Client: A proline in a loop of my target, a KfrB domain-containing protein, makes a backbone-to-backbone hydrogen bond with my antibody Fv, beside strands bearing leucine, methionine and isoleucine.

The target is: MKQRLLVMNGQRLVQSEQGGQWATDKVEKAGPIKPGIYNIHLSTKADKSQSHDGVIVHADKDHVYQQVGKQFVQHDRTNFDKVPEIGSNSSIKYDGDKAQVAPSSIKLGRGLSR

The starting Fv is: VH: QVQLQESGPGLVKPSETLSLTCTVSGFSIKSWLWHWVRQAPGKGLEWLGVIIDIGIAQYNTPFTSRLTISVDTSKNQFSLKLSSVTAADTAVYYCARQLDIQLEHWGQGTLVTVSS VL: EIVLTQSPDFQSVTPKEKVTITCRASQSVGSILHWYQQKPDQSPKLLIKHASTLESGIPSRFSGSGSGTDFTLTINSLEAEDAATYYCQQSDFFPQTFGQGTKLEIK

The predicted pose of the binder on its target:
Amino acid sequence: MKQRLLVMNGQRLVQSEQGGQWATDKVEKAGPIKPGIYNIHLSTKADKSQSHDGVIVHADKDHVYQQVGKQFVQHDRTNFDKVPEIGSNSSIKYDGDKAQVAPSSIKLGRGLSR
Amino acid sequence: QVQLQESGPGLVKPSETLSLTCTVSGFSIKSWLWHWVRQAPGKGLEWLGVIIDIGIAQYNTPFTSRLTISVDTSKNQFSLKLSSVTAADTAVYYCARQLDIQLEHWGQGTLVTVSS
Amino acid sequence: EIVLTQSPDFQSVTPKEKVTITCRASQSVGSILHWYQQKPDQSPKLLIKHASTLESGIPSRFSGSGSGTDFTLTINSLEAEDAATYYCQQSDFFPQTFGQGTKLEIK
């Protein structure tokens, strides 16, 4: 089952696909996330040896999803003491399995409101 | 087979409201994304906006004050209203269905002329 | 807004020739770019989706390539029926946008 975000009219729609059909499971505020389609089902697991800079586009019970450039990076939620705010531009580094979150100084093209 | 058909008046007076309906057959409007695109005579394609079945829409920036897109799931239709029209709004209007992220199915288009 | 600029605007071509049309995006759209063919008095028809994936039922002489900001549609052996206007479209961001079009005519 694929998952994506649809950001429209200031709203962030969490969608799931089954049998070629997309259904809206949840509607939340978009915040600073730019309007568009965010195919987070194409996310890859974070390489813990690297720093990851980008906008936090979604979080669910299992994962935190970050847009890094044109890719989506998936972080395990259990790696965070506190989940970063959705819409924040964050730098995520790892100390072992623990995620260290700081504000990012790197501007990314997608997922930022401007 | 999915089919989209635009309908509405082909002639609209300046300053009035252009109103079109897209009737969808062969597929339920309760899924996917539903678009309006127009093409002025001799010009390129211009994206107007998109709607989903729960009534949430996104409009192209120049149209945010004049354009309303709506959906009627009971009739399997979605509609366009463009207020305060001028001759610049003369175009062929297309409705289209987005499959995944591309516009897979298009209506045949309907010409709307804005003239006195 | 993402501006898509196509090149050329117009090209007169001989049958059997290879034709290349380019589309440049004002900022990266990854691979979320599609190509449409529009013949006179017809609605647009999807040719290529996701930069390089040929739509079912489209002849194999059509191909697409590119990612990021630079994209190409190629017709490897032009046929008379390919006389049309071609548009690129990005759907990575709202508003979605089209290139200005490339008109191909047969000599």

Consultant: All the structures and binding effects we discuss are computed predictions, with no measurement behind them. Numbering runs sequentially along each chain and follows no antibody scheme. Each variant is compared with the parent, meaning the best design so far.

Client: VH Ile56, in CDR-H2, lies against target Met8, Gln11 and Leu13. Does Ile56Gly compromise binding relative to the parent?

Consultant: Yes, predicted binding suffers badly. No reliable bound arrangement emerges, so there are no new contacts to read. Glycine presumably uncovers that largely nonpolar patch and loosens the loop.

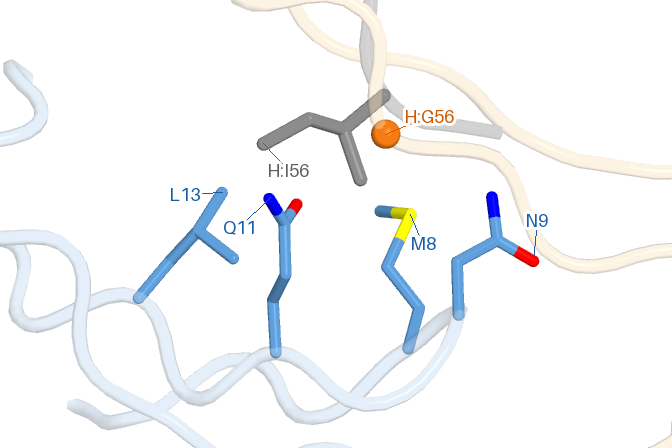
VH Ile56Gly beside target Met8, Gln11 and Leu13, with the old side chain gray, the new residue orange and the target blue. Dashes in these pictures mark polar contacts in a single prediction; the text goes by what most predictions agree on, which may be fewer bonds.

Client: Which direction does affinity move with VH Ile56Met, facing those same three residues?

Consultant: Sharply downward in the prediction, again without a dependable pose. Methionine is hydrophobic but long and flexible, which suggests that the patch needs isoleucine's compact, branched shape too.

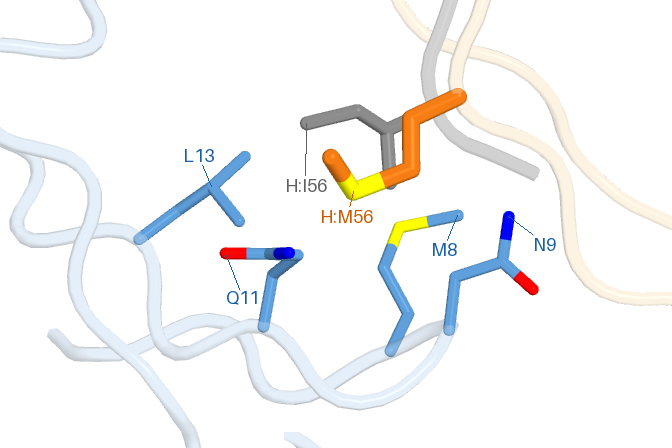
VH Ile56Met with target Met8, Asn9, Gln11 and Leu13.

Client: VL Phe93, in CDR-L3, rests against target Arg110. If we introduce Phe93Tyr, should we expect improvement?

Consultant: No, expect no meaningful change. Tyrosine keeps the Arg110 contact and adds a hydrogen bond to target Lys70. That bond may merely replace one with water, yielding little. The parent stays.

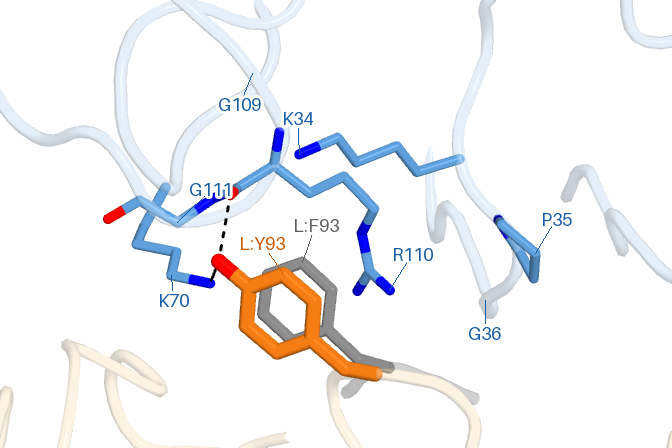
VL Phe93Tyr with target Lys34, Lys70 and Arg110.

Client: VL Phe94 contacts target Leu6, Met8, Pro35, Gly36 and Ile37, and makes that backbone bond to the proline. What happens with Phe94Ala?

Consultant: Predicted binding deteriorates severely, and the Fv cannot be placed with confidence. A methyl group cannot cover what the ring covers, and losing that support may also unsettle the backbone bond.

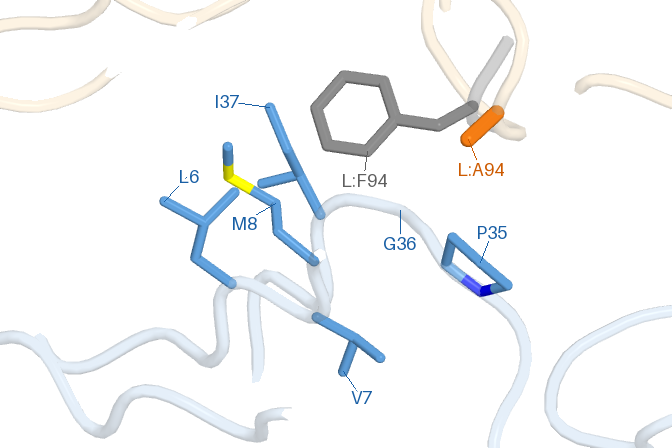
VL Phe94Ala, laid onto the parent's pose, with target Leu6, Met8, Pro35 and Ile37.

Client: VH Leu33, in CDR-H1, sits against target Leu6. Does Leu33Phe compromise binding?

Consultant: Yes, the computed loss is large. The bound geometry is uncertain, but a plausible explanation is that a rigid ring crowds a space suited to leucine.

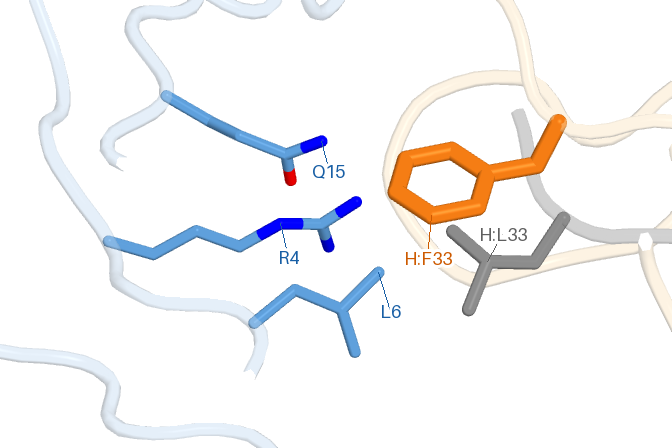
VH Leu33Phe with target Arg4, Leu6 and Gln15.

Client: VH Gln58, in CDR-H2, touches target Met8 and Pro35 and hydrogen bonds to the backbone of Asn9. Which way does affinity move with Gln58Tyr?

Consultant: Steeply downward, as modelled, leaving no trustworthy pose. Tyrosine is probably too bulky to sit there while presenting a polar group to the target backbone.

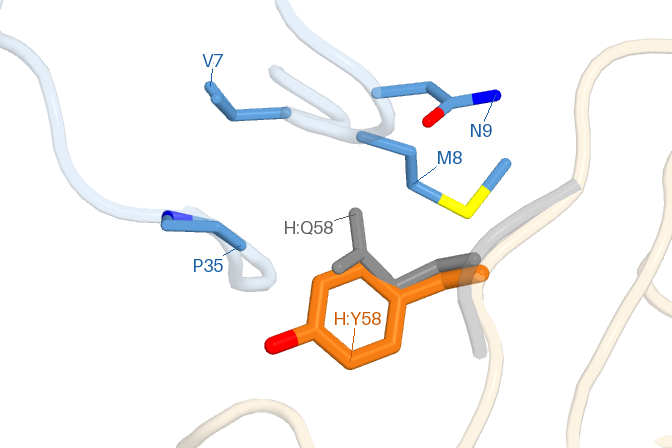
VH Gln58Tyr with target Met8, Asn9 and Pro35.

Client: Back at VL Phe94, with its contacts around target Pro35, should we expect Phe94Val to improve the binder?

Consultant: No, expect a large decline, with no settled placement on the target. Valine fares poorly as alanine does, so a small hydrophobic group apparently lacks the reach to span the target's strand and loop.

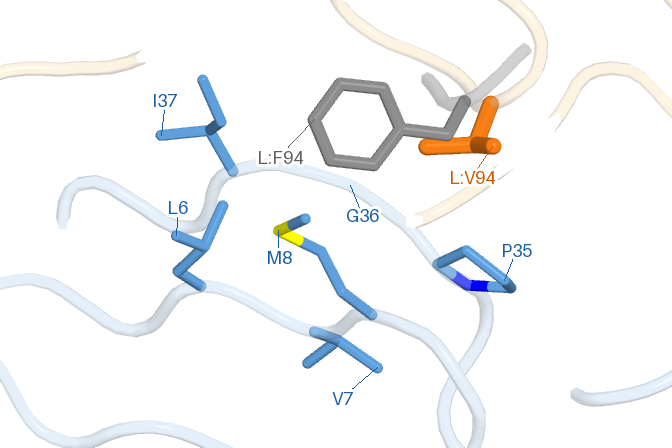
VL Phe94Val, laid onto the parent's pose, with target Leu6, Met8, Pro35 and Ile37.

Client: VH Asp100, in CDR-H3, hydrogen bonds through its own backbone to target Arg4. What happens with Asp100Glu?

Consultant: Predicted binding deteriorates greatly. Glutamate makes no persistent target contact. The charge is unchanged, so the extra length may sit poorly in the loop as this parent holds it.

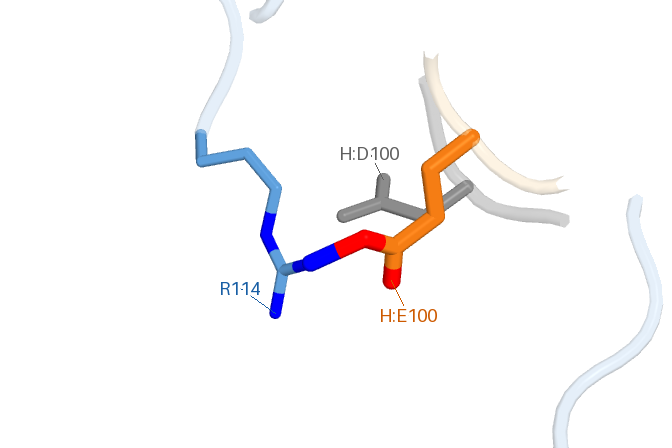
VH Asp100Glu with target Arg114.

Client: Its neighbor, VH Ile101, leans on target Ile37. Does Ile101Leu compromise binding?

Consultant: No, it's a predicted improvement, and this variant becomes the parent. Leucine still meets Ile37. Elsewhere, VH Ser31 gains a hydrogen bond to the backbone of target Trp22, while VH Trp32 loses target Gln21 and VH Asp100 loses its bond to target Arg4. Moving the side chain's branch point may let the Fv settle more comfortably.

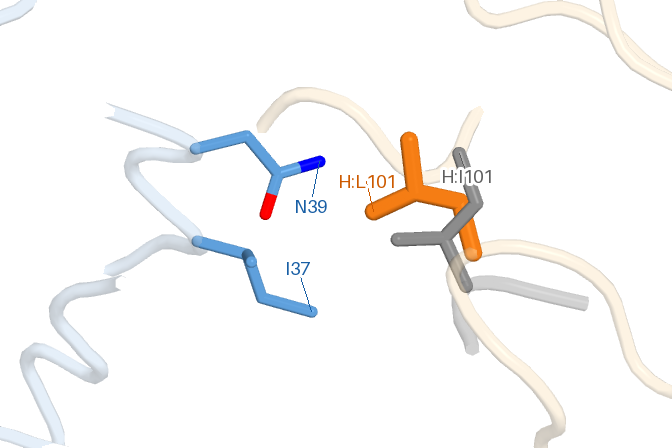
VH Ile101Leu with target Ile37 and Asn39.

Client: VL Gly30, in CDR-L1, only grazes target Lys70. Which direction does affinity move with Gly30Asp?

Consultant: Far downward in the prediction, with no convincing pose. An acid near a lysine looks attractive, but this loop may need glycine's small size or unusual backbone freedom.

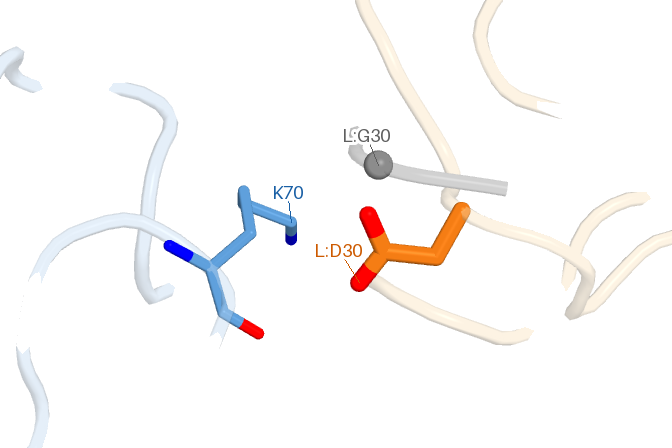
VL Gly30Asp with target Lys70.

Client: VL Phe93 still rests on target Arg110. If we introduce Phe93Leu, should we expect improvement?

Consultant: Yes, improvement is expected, and the mutation is carried forward. Leucine lies against target Lys34 instead, and VL Asp92 gains packing against target Lys70. A smaller aliphatic group may suit the hydrocarbon stem of Lys34 better than either aromatic ring does.

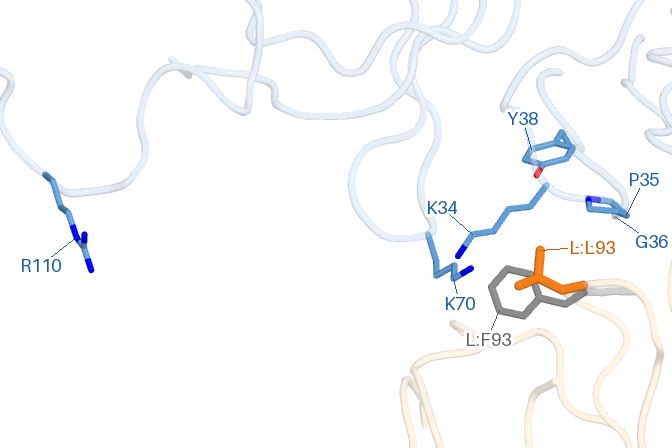
VL Phe93Leu with target Lys34, Pro35, Lys70 and Arg110.

Client: VL Gln96, also in CDR-L3, has no lasting contact with the target. What happens when the binder carries Gln96Tyr?

Consultant: Modelled binding improves, making this the parent. Tyrosine only brushes target Ile37, but VH Leu33 now reaches that residue, while VL Phe94 loses its packing on target Met8 and Ile37. The ring may help by reshaping its surroundings, though these contacts don't clearly explain the gain.

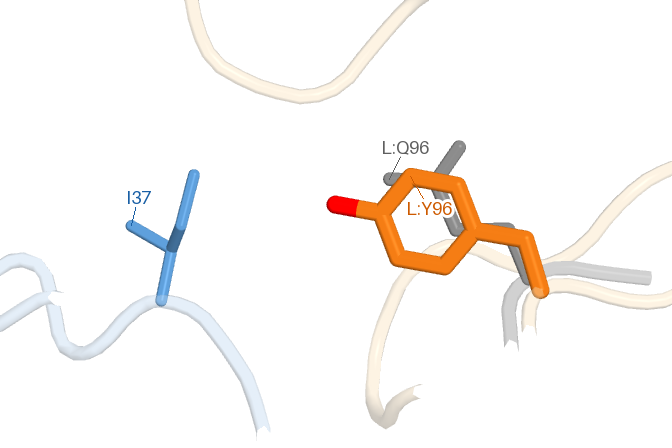
VL Gln96Tyr with target Ile37.

Client: VH Gln58 still meets target Met8, Pro35 and the Asn9 backbone. Does Gln58Asp compromise binding?

Consultant: No, it is predicted to match the parent, which stays. Aspartate gives up Pro35 but retains Met8 and the Asn9 bond, and VH Ile52 picks up Met8 too. Set beside tyrosine, this suggests that a modest polar side chain able to keep the bond is enough.

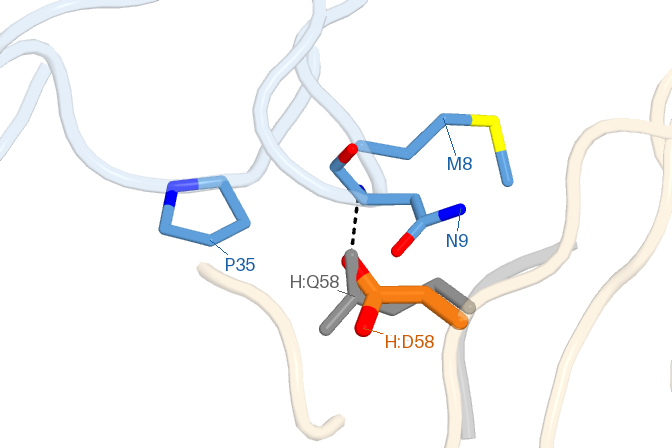
VH Gln58Asp with target Met8, Asn9 and Pro35.

Client: VH Val50, in CDR-H2, is just within reach of target Met8. Where does affinity go with Val50Ile?

Consultant: Nowhere much; computed affinity stays put, so valine remains. Isoleucine makes fuller contact with Met8, and VL Phe94 regains target Ile37. However, VH Leu33 loses target Leu6 and Ile37, and VL Phe94 also loses Leu6. The gains and losses plausibly cancel.

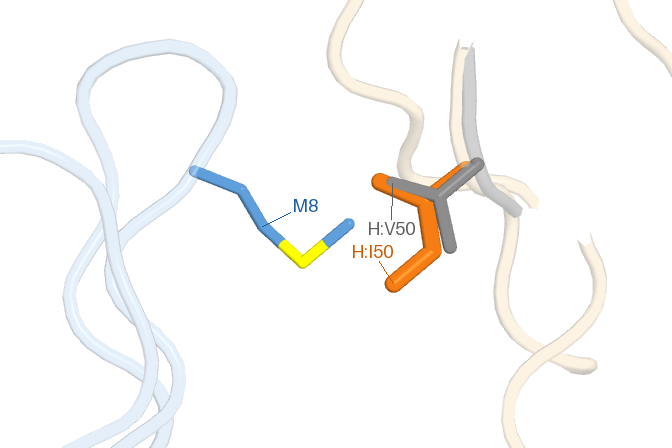
VH Val50Ile with target Met8.

Client: VH Asp100 now hydrogen bonds to target Asn39. Should we expect Asp100Glu to improve this parent?

Consultant: No, expect little change, and aspartate stays. Glutamate loses that bond and merely skims target Arg4 and Ile37. The same mutation is very costly in the starting design, so the intervening mutations may have made the extra length easier to accommodate.

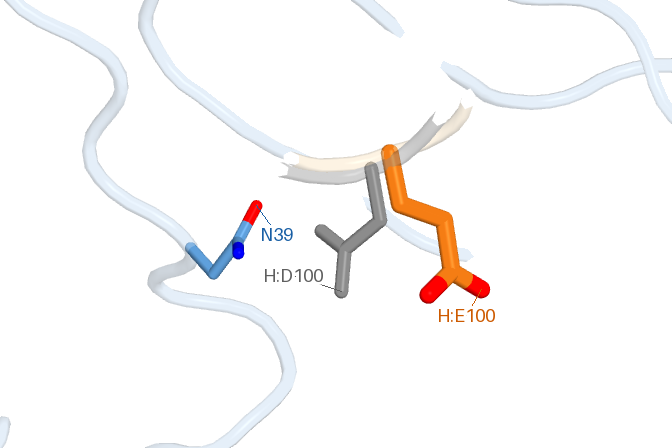
VH Asp100Glu with target Asn39.

Client: VL Ser28, in CDR-L1, has only a glancing contact with target Lys70 in this parent. What happens with Ser28Arg?

Consultant: Predicted binding stays about level, and serine is kept. Arginine touches Lys70 just as lightly. It can probably point its charge toward solvent, avoiding repulsion but adding nothing.

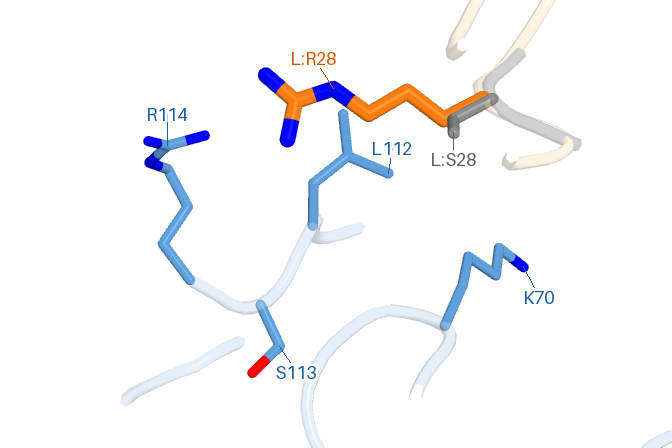
VL Ser28Arg with target Lys70, Leu112, Ser113 and Arg114.

Client: Returning to VH Asp100 and its bond to target Asn39, does Asp100Tyr compromise binding?

Consultant: Yes, heavily, according to the prediction. Tyrosine loses the bond and scarcely reaches target Arg4 and Ile37, while VH Leu33 comes away from Ile37. Glutamate loses the same bond harmlessly in this parent, so the ring's bulk or the missing negative charge is the likelier cause.

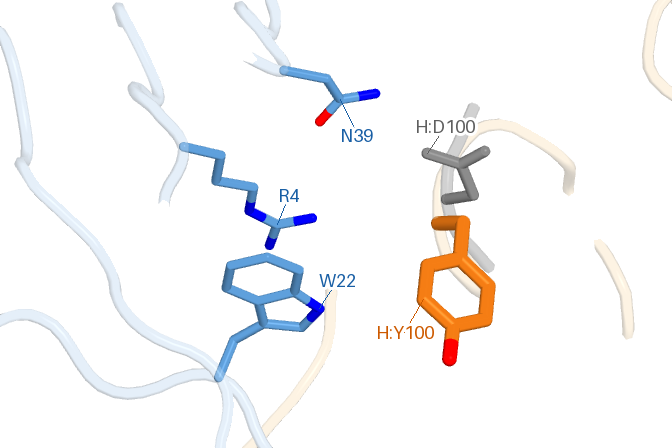
VH Asp100Tyr with target Arg4, Trp22 and Asn39.

Client: Which design comes out best overall?

Consultant: The one carrying VH Ile101Leu + VL Phe93Leu + VL Gln96Tyr. It is predicted to bind far better than the start, and its interface is modelled with confidence.

Its sequence is: VH: QVQLQESGPGLVKPSETLSLTCTVSGFSIKSWLWHWVRQAPGKGLEWLGVIIDIGIAQYNTPFTSRLTISVDTSKNQFSLKLSSVTAADTAVYYCARQLDLQLEHWGQGTLVTVSS VL: EIVLTQSPDFQSVTPKEKVTITCRASQSVGSILHWYQQKPDQSPKLLIKHASTLESGIPSRFSGSGSGTDFTLTINSLEAEDAATYYCQQSDLFPYTFGQGTKLEIK

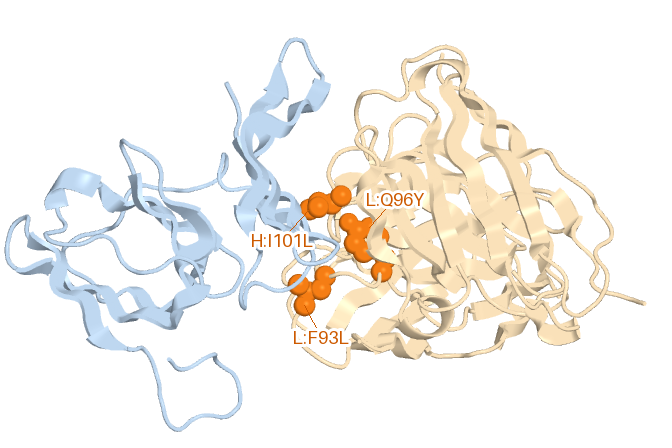
The whole final complex, with the target pale blue, the binder pale orange and side chains that differ from the start as orange spheres.

Client: What does this target want from a binder?

Consultant: The predictions favor closely fitted hydrophobic side chains over its strands and the proline loop. That means a broad ring at VL 94 against target Leu6, Pro35 and Gly36, with the backbone bond to Pro35 intact. It also means isoleucine at VH 56 over target Met8 and Leu13, leucine at VH 33 against target Leu6 and Ile37, and leucine at VH 101 and tyrosine at VL 96 near that same Ile37.

Around this core, they favor leucine at VL 93 against target Lys34, glutamine or aspartate at VH 58 to bond with the target's Asn9 backbone, and an acid at VH 100, most dependably aspartate. VL Asp92 forms a salt bridge with target Lys70, and VH Ser31 and Trp32 engage target Trp22, though no variant tests those positions.

They argue against shrinking VL Phe94, putting glycine or methionine at VH 56, placing aromatic rings at VH 33, 58 or 100, and replacing VL Gly30 with aspartate. An added contact alone, as with tyrosine at VL 93 or isoleucine at VH 50, need not raise predicted affinity, so judge each side chain together with what its neighbors gain and lose.